# Shaping a minibinder against a HotDog ACOT-type domain

Our target was a HotDog ACOT-type domain-containing protein, named for a fold in which a curved β-sheet wraps around a helix like a bun around a sausage. The site took in part of that sheet, including an exposed strand edge, along with the neighbouring helix and loops. Against it we had a minibinder of 69 residues.

Target sequence: MDLKNMGEPKIKIVAMPRDTNPAGNIFGGWILAQIDKAGAVAAREVAPIRVVTISFKEVIFKEPVFVGDLVSCYAKIIGVGKTSIRVKVDVIVQRLNEDNKVVKIPVTSAEVTYVSVDRAGNKRVIDEDLKKLCGF

Starting binder: GKLTVEEIREEYEAVIEKYLDEPDDIAYAREAFDEAVERAKKGEEVVLPIGAEPGDPSKWIHFYASDIN

Predicted starting complex, target first:
């Protein structure tokens, strides 16, 4: 994961006490929801009406997220089919370490598959012009 | 109730059949399911989307190690 060349995040959000489970840990489902939303934001470049989420594959290590972390999700389309979009999402947190210095910590990386749909939820073929503009 | 891994697989296959047409996407989704099962066997918290709106985990399937054995 190359922290210097990631561009602008699709999601940037502070993890809050309300996002914890009863034990006080940031809920894993909350992290996955941020990944999913970030990937969907990226997918709108080729699927501007709506998308539905089909699958996740987490690809690398998983570090904990704590209350107060600034969570950034970076999302990039890595493949476009007839109606499907594959997006890579990288999650980075910023926090203060024990010496009160800001550090950036890679949390996880995932690949998410979306399908383009219309407002009624029916599959919608991706516009070839949009596919081409995104390099596919 | 609690769903078995086989019941969860059946629901996931229905989502695949509804939304995916291309063999590579279908294979990828099936691999994602198999990897989720293996991670859950190792004690990881695992969730799978099932054709839901992005970021709405209320419709995701949650796996626990006890559900697999």
């Amino acid at each position: 994961m190359d922290l210097k060349n990631m561009g602008e995040p699709k999601i940037k959000i502070v993890a809050m006490p309300r996002d914890t489970n009863p034990a006080g840990n940031i809920f894993g489902g909350w992290i996955l929801a941020q990944i999913d939303k970030a990937g969907a934001v990226a997918a709108r470049e080729v699927a501007p009406i709506r998308v539905v989420t089909i699958s996740f594959k987490e690809v690398i290590f998983k570090e904990p997220v704590f209350v107060g972390d600034l969570v950034s999700c970076y999302a990039k389309i890595i493949g476009v089919g007839k109606t499907s979009i594959r997006v890579k999402v990288d999650v980075i947190v910023q926090r203060l370490n024990e010496d009160n210095k800001v550090v950036k910590i890679p949390v996880t990386s995932a690949e998410v598959t979306y399908v383009s749909v219309d407002r009624a939820g029916n599959k919608r073929v991706i516009d070839e012009d949009l596919k081409k503009l995104c390099g596919f | 109730g609690k769903l078995t891994v086989e019941e969860i697989r059946e629901e996931y296959e229905a989502v695949i059949e509804k939304y995916l047409d291309e063999p590579d996407d279908i294979a990828y989704a099936r691999e994602a399911f198999d990897e989720a099962v293996e991670r859950a066997k190792k004690g990881e918290e695992v969730v799978l989307p099932i054709g839901a709106e992005p970021g709405d985990p209320s419709k995701w399937i949650h796996f626990y190690a006890s559900d697999i054995n």

Every structure and every verdict on binding here was computed, and none was tested at the bench. A script chose the swaps, and each design was compared with the baseline, meaning the best design up to that point.

## The first helix and the sheet

We began with Y19F. Tyr19, on the binder's first helix, lay against Val52, Ile54 and Val115 of the target. The design was predicted to bind better, and it became the baseline. Phe19 kept the same partners, so what changed was essentially the hydroxyl. That group had made no hydrogen bond to the target, and a plain aromatic ring probably suited this greasy patch better.

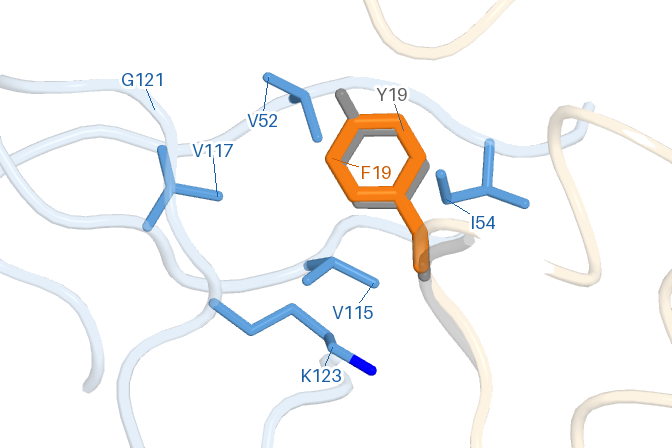
Y19F beside target Val52, Ile54 and Val115, with the old side chain in gray, the new one in orange and target residues in blue. Only one of the repeated predictions is pictured each time, with dashes for its possible hydrogen bonds; the text goes by what most predictions agree on, which may be fewer bonds.

## The long loop, between strand edge and helix

Next came P49A, in the binder's long loop. Pro49 rested along the target strand, touching Thr53, Ile54, Ser55 and Phe56. The modelled interface deteriorated sharply. Ala49 reached only Thr53 and Phe56, and binder Tyr12 lost its hydrogen bond to the backbone of target Ile54. Proline likely offered both a ring that filled this space and a stiff backbone that positioned the loop.

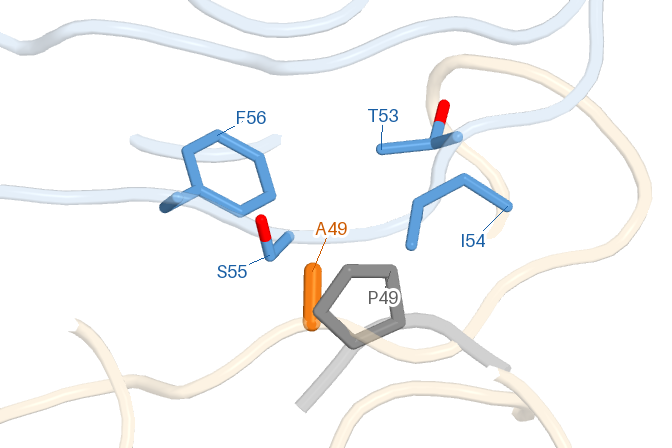
P49A with the target strand from Thr53 to Phe56.

A52M changed a binder alanine whose backbone was hydrogen-bonded to the backbone of target Thr53. This design came out behind in the prediction. The bond survived, and the methionine found nothing new to hold. Farther away, binder Glu31 and Glu35 lost contacts with target Lys57 and Glu58. The extra bulk may have nudged the binder, but the local contacts did not explain the result.

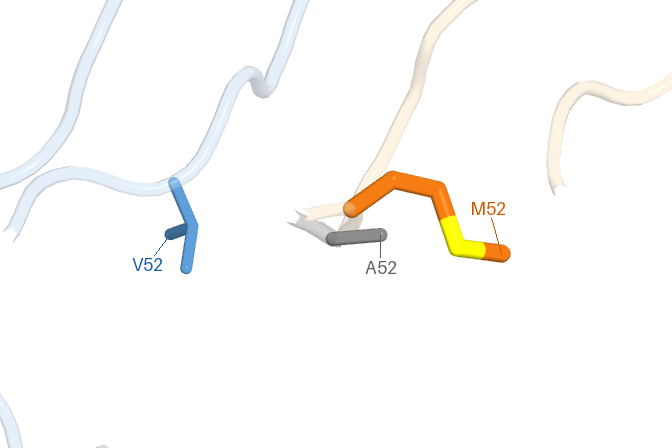
A52M next to target Val52.

With P54M we moved to a binder proline nestled among target Asp36, Ala40, Val51 and Tyr114, where helix met sheet. The swap was predicted to destabilize the complex severely. Met54 touched only Lys37 and Ala40, both on the helix. A compact ring apparently fitted that recess in a way that a long, flexible chain could not.

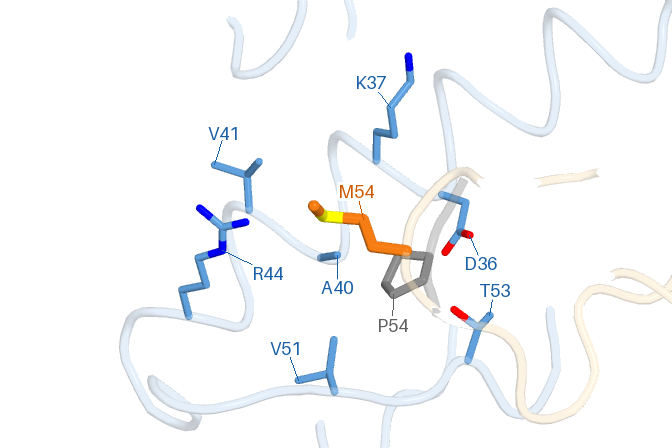
P54M among target Asp36, Lys37, Ala40 and Val51.

P49K returned to the binder proline lying along target Thr53 to Phe56. It underperformed in silico by a wide margin. Lys49 formed a salt bridge with target Asp36, but of the strand residues it kept only Thr53, and the hydrogen bond from binder Tyr12 disappeared again. Taken with the alanine, this suggested that proline's shape and rigidity mattered more here than a new charge pair.

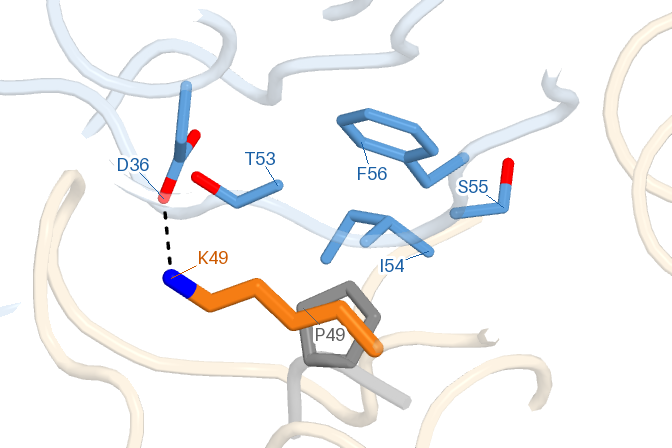
P49K with target Asp36 and the strand from Thr53 to Phe56.

G55D put a side chain on binder Gly55, whose backbone made a hydrogen bond to target Asp36. The design was predicted to bind worse. Asp55 had no stable contact with the target at all. Placing a negative charge near another aspartate may have pushed the loop away, or the turn may have needed glycine's backbone freedom.

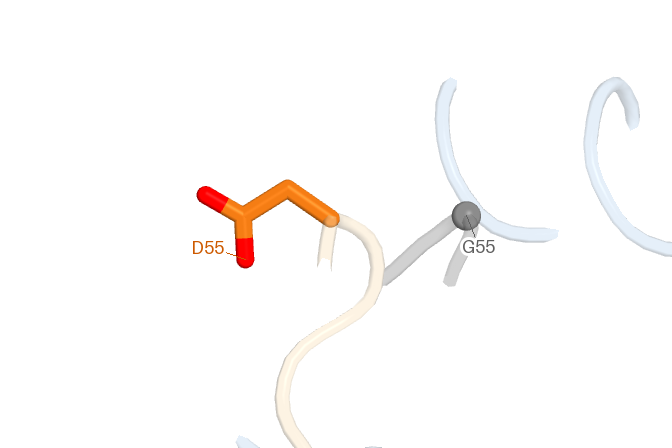
G55D, with the old binder laid onto the new pose and no target residue near enough to draw.

Then came W60F. The binder's Trp60 spanned Leu32, Ala33 and Asp36 on the target helix, and Phe56 on the strand. The modelled interface deteriorated. Phe60 held on to Leu32 and Ala33 but lost Asp36 and Phe56, presumably because the smaller ring could not cover the whole surface.

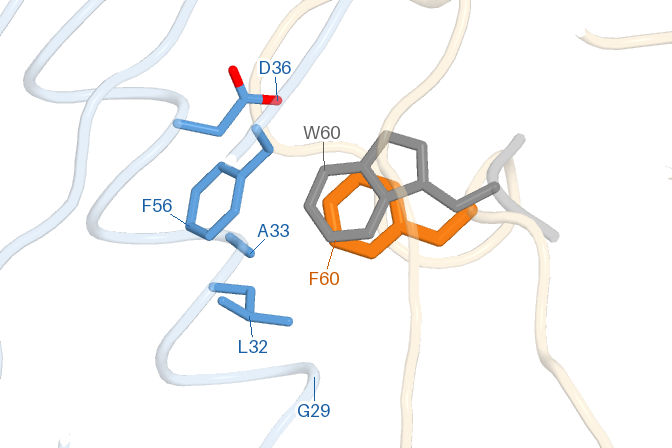
W60F facing target Leu32, Ala33, Asp36 and Phe56.

I50L altered a binder loop residue that only grazed target Thr53. This design came out ahead in the prediction and took over as the baseline, now carrying Y19F and I50L. Leu50 merely brushed Thr53 and Ile54. Elsewhere, binder Phe19 reached target Val117 and binder Glu35 gained a hydrogen bond to the backbone of target Val59, while binder Leu20 let go of Ile54. The benefit was probably indirect: moving the side-chain branch away from the backbone may have let the loop settle differently.

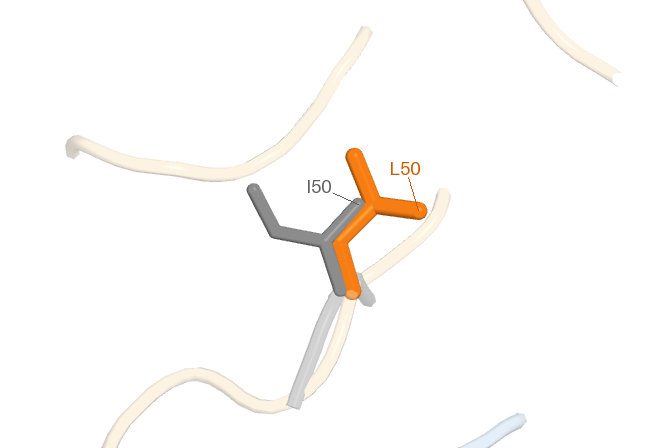
I50L, with no target residue close enough to be shown.

## The second helix and target Lys57

E31D shortened an acid on the binder's second helix, where Glu31 leaned on target Lys57 and formed a salt bridge with it. The prediction was essentially unchanged, so the baseline stayed. Asp31 scarcely reached the lysine, and the bridge was gone. That pair seemed dispensable, perhaps because binder Glu35 also paired with Lys57.

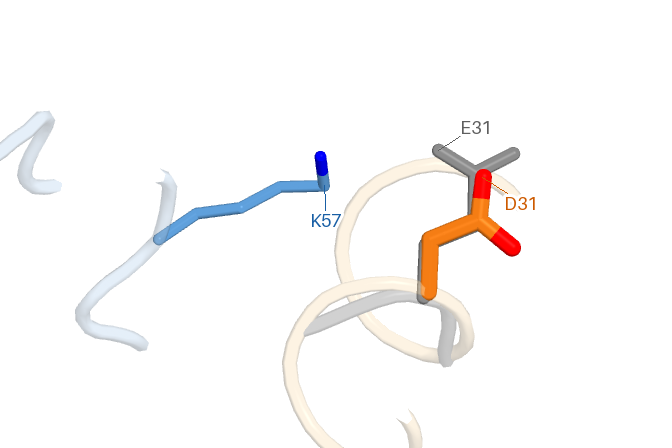
E31D beside target Lys57.

## Back along the loop

G51D replaced binder Gly51, which was bonded backbone to backbone with target Thr53. The swap was predicted to destabilize the complex. Asp51 lost that bond and made only glancing contact with Val52 and Thr53, and binder Glu35 lost its bond to target Val59. Pairing with a strand edge requires a close approach, which glycine likely allowed and a charged side chain hindered.

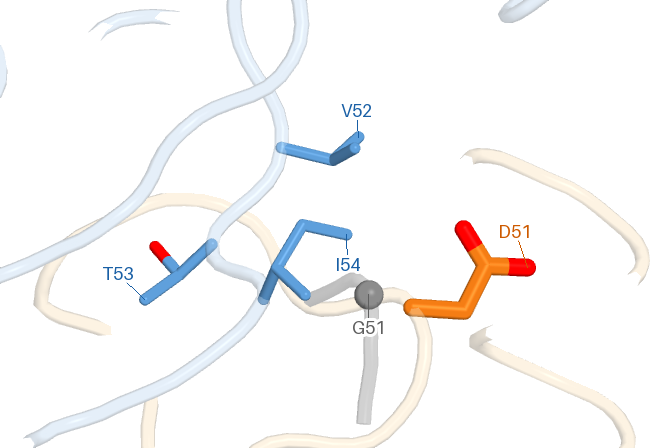
G51D alongside target Val52, Thr53 and Ile54.

W60F was then tried on the baseline containing Leu50, where Trp60 still touched target Leu32, Ala33, Asp36 and Phe56. It underperformed in silico. This time Phe60 kept Phe56 and gave up the helix. Across both designs, phenylalanine held one side or the other, which suggested that tryptophan's breadth was needed to join them.

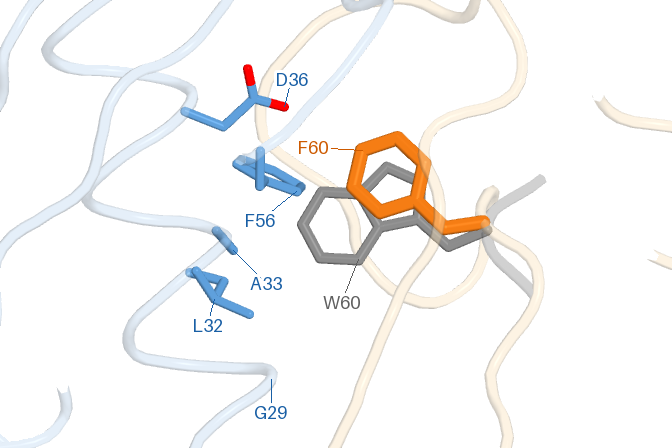
W60F in the Leu50 background, with target Leu32, Ala33, Asp36 and Phe56.

## The sheet and its basic rim

D21E lengthened binder Asp21, a loop residue in a salt bridge with target Lys123. The design came out level in the prediction and was not kept. Glu21 maintained the bridge, lay against Lys123 and also paired with target Lys82. Charge pairs between flexible side chains compete with water, which may be why the additional one brought no clear gain.

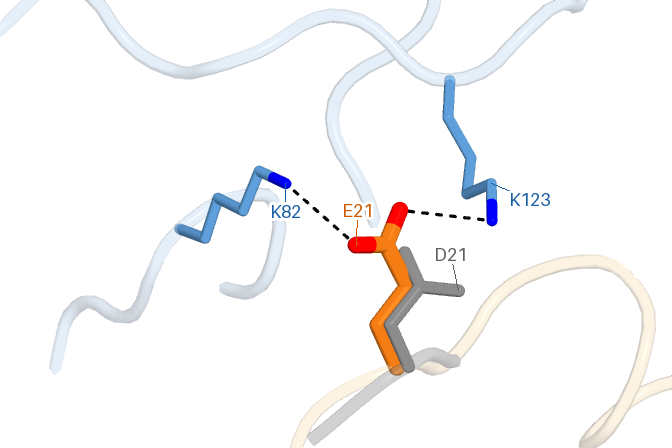
D21E with target Lys82 and Lys123.

F19W enlarged the binder ring sitting on target Val52, Ile54, Val115 and Val117. Predicted binding held about steady, and Phe19 remained. Trp19 kept those partners and extended to Lys123, while binder Glu35 lost its bond to target Val59. The patch apparently had room for a larger aromatic, but phenylalanine may already have covered the useful part.

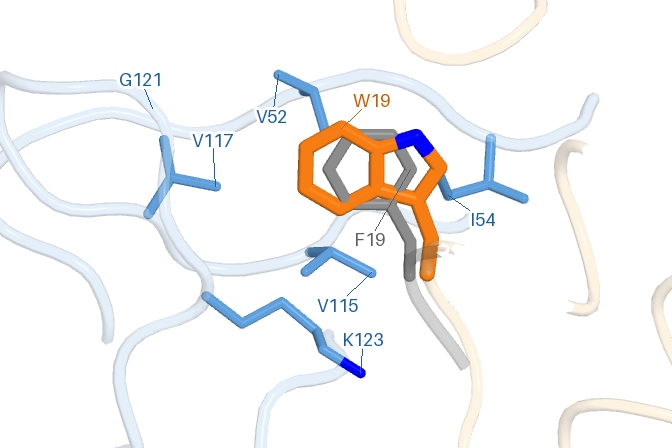
F19W over target Val52, Ile54, Val115 and Val117, with Lys123 nearby.

D25L took us to the binder's second helix, where Asp25 made a hydrogen bond to target Ser84 and a salt bridge to Arg86. The design fell far behind in the prediction. Leu25 only skimmed Ser84 and Thr113, and binder Glu22 lost its hydrogen bond to the backbone of target Lys82. Leucine is similar in shape to aspartate but can make neither polar interaction, so the carboxylate was probably an anchor.

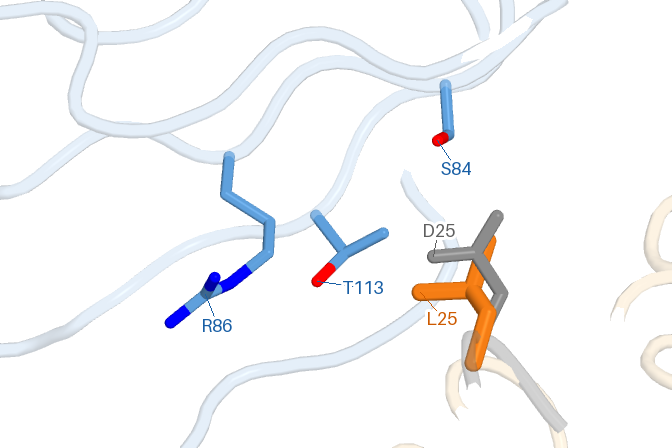
D25L facing target Ser84, Arg86 and Thr113.

## The outer stretch of the loop

E53N removed the charge from binder Glu53, which formed a salt bridge with target Arg50. The design was predicted to bind worse. Asn53 still made a hydrogen bond to the arginine, but a shorter, neutral amide appeared to be a poor substitute for the acid.

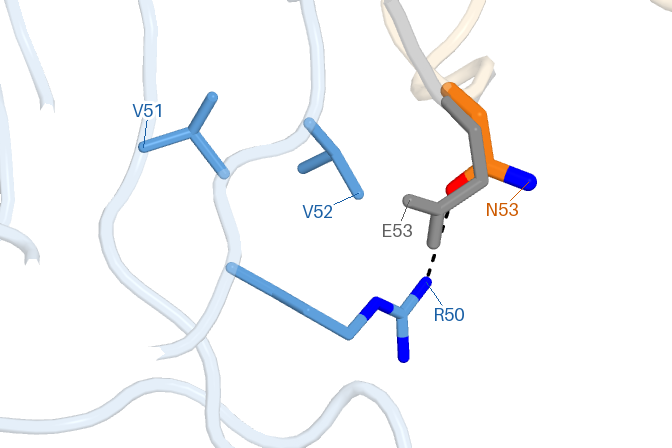
E53N near target Arg50, Val51 and Val52.

P57E changed binder Pro57, which had no lasting contact with the target. The modelled interface improved, and this design became the baseline. Glu57 lay against Ala33 on the target helix and formed no salt bridge there. The gain may have come from its longer reach or from a more relaxed loop, so it was not clear that the charge mattered.

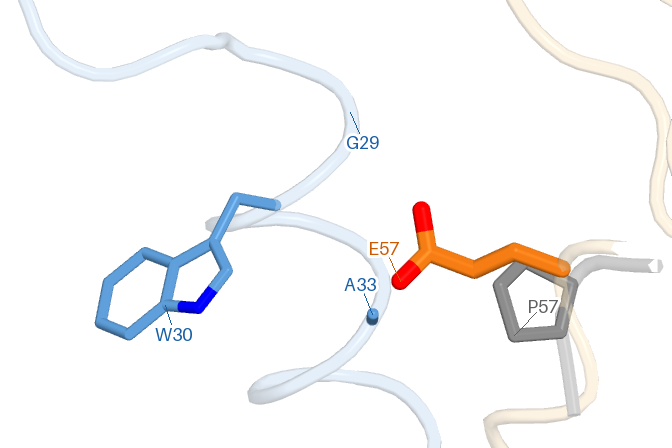
P57E beside target Gly29, Trp30 and Ala33.

## The resulting complex

The best design overall carried Y19F, I50L and P57E. It was predicted to bind far better than the starting binder, and its interface was modelled with confidence.

Final binder: GKLTVEEIREEYEAVIEKFLDEPDDIAYAREAFDEAVERAKKGEEVVLPLGAEPGDESKWIHFYASDIN

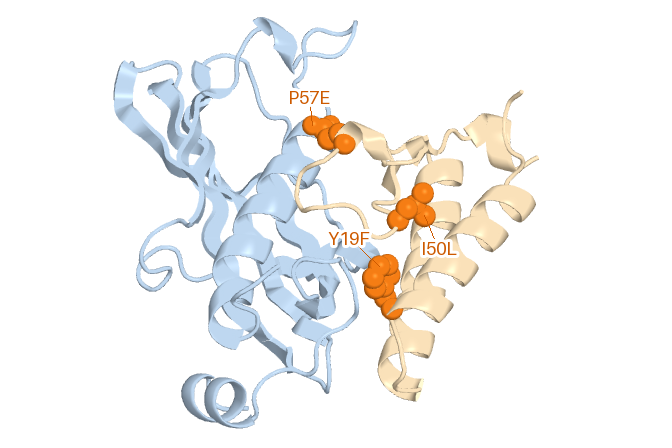
The whole final complex, with the target in pale blue, the binder in pale orange and the side chains that differ from the start as orange spheres.

## What this target asked of a binder

The predictions favored a binder loop fitted closely to the target's strand edge and helix. That meant proline at binder positions 49 and 54, Gly51 and Ala52 pairing their backbones with target Thr53, and Gly55 approaching target Asp36. Every swap tried at those positions did worse. Leucine was preferred at 50 and glutamate at 57, where the starting residues had made little or no contact.

For the binder's aromatics, the models favored a broad tryptophan at 60 to link the target helix with Phe56, and a ring without a hydroxyl at 19, over target Val52, Ile54 and Val115. Phenylalanine was enough there.

Among the binder's charges, the predictions leaned most on Asp25, facing target Ser84 and Arg86, and also on Glu53, facing Arg50. Either acid served at 21 and 31. Binder Tyr28 and Glu35 also sat against target Lys57, though their importance was never tested.

The changes to avoid, by these predictions, were crowding the close-fitting loop, replacing the prolines that sat on the target, shrinking the tryptophan and neutralizing the acids that faced its arginines. Adding a salt bridge was not enough in itself to improve predicted binding.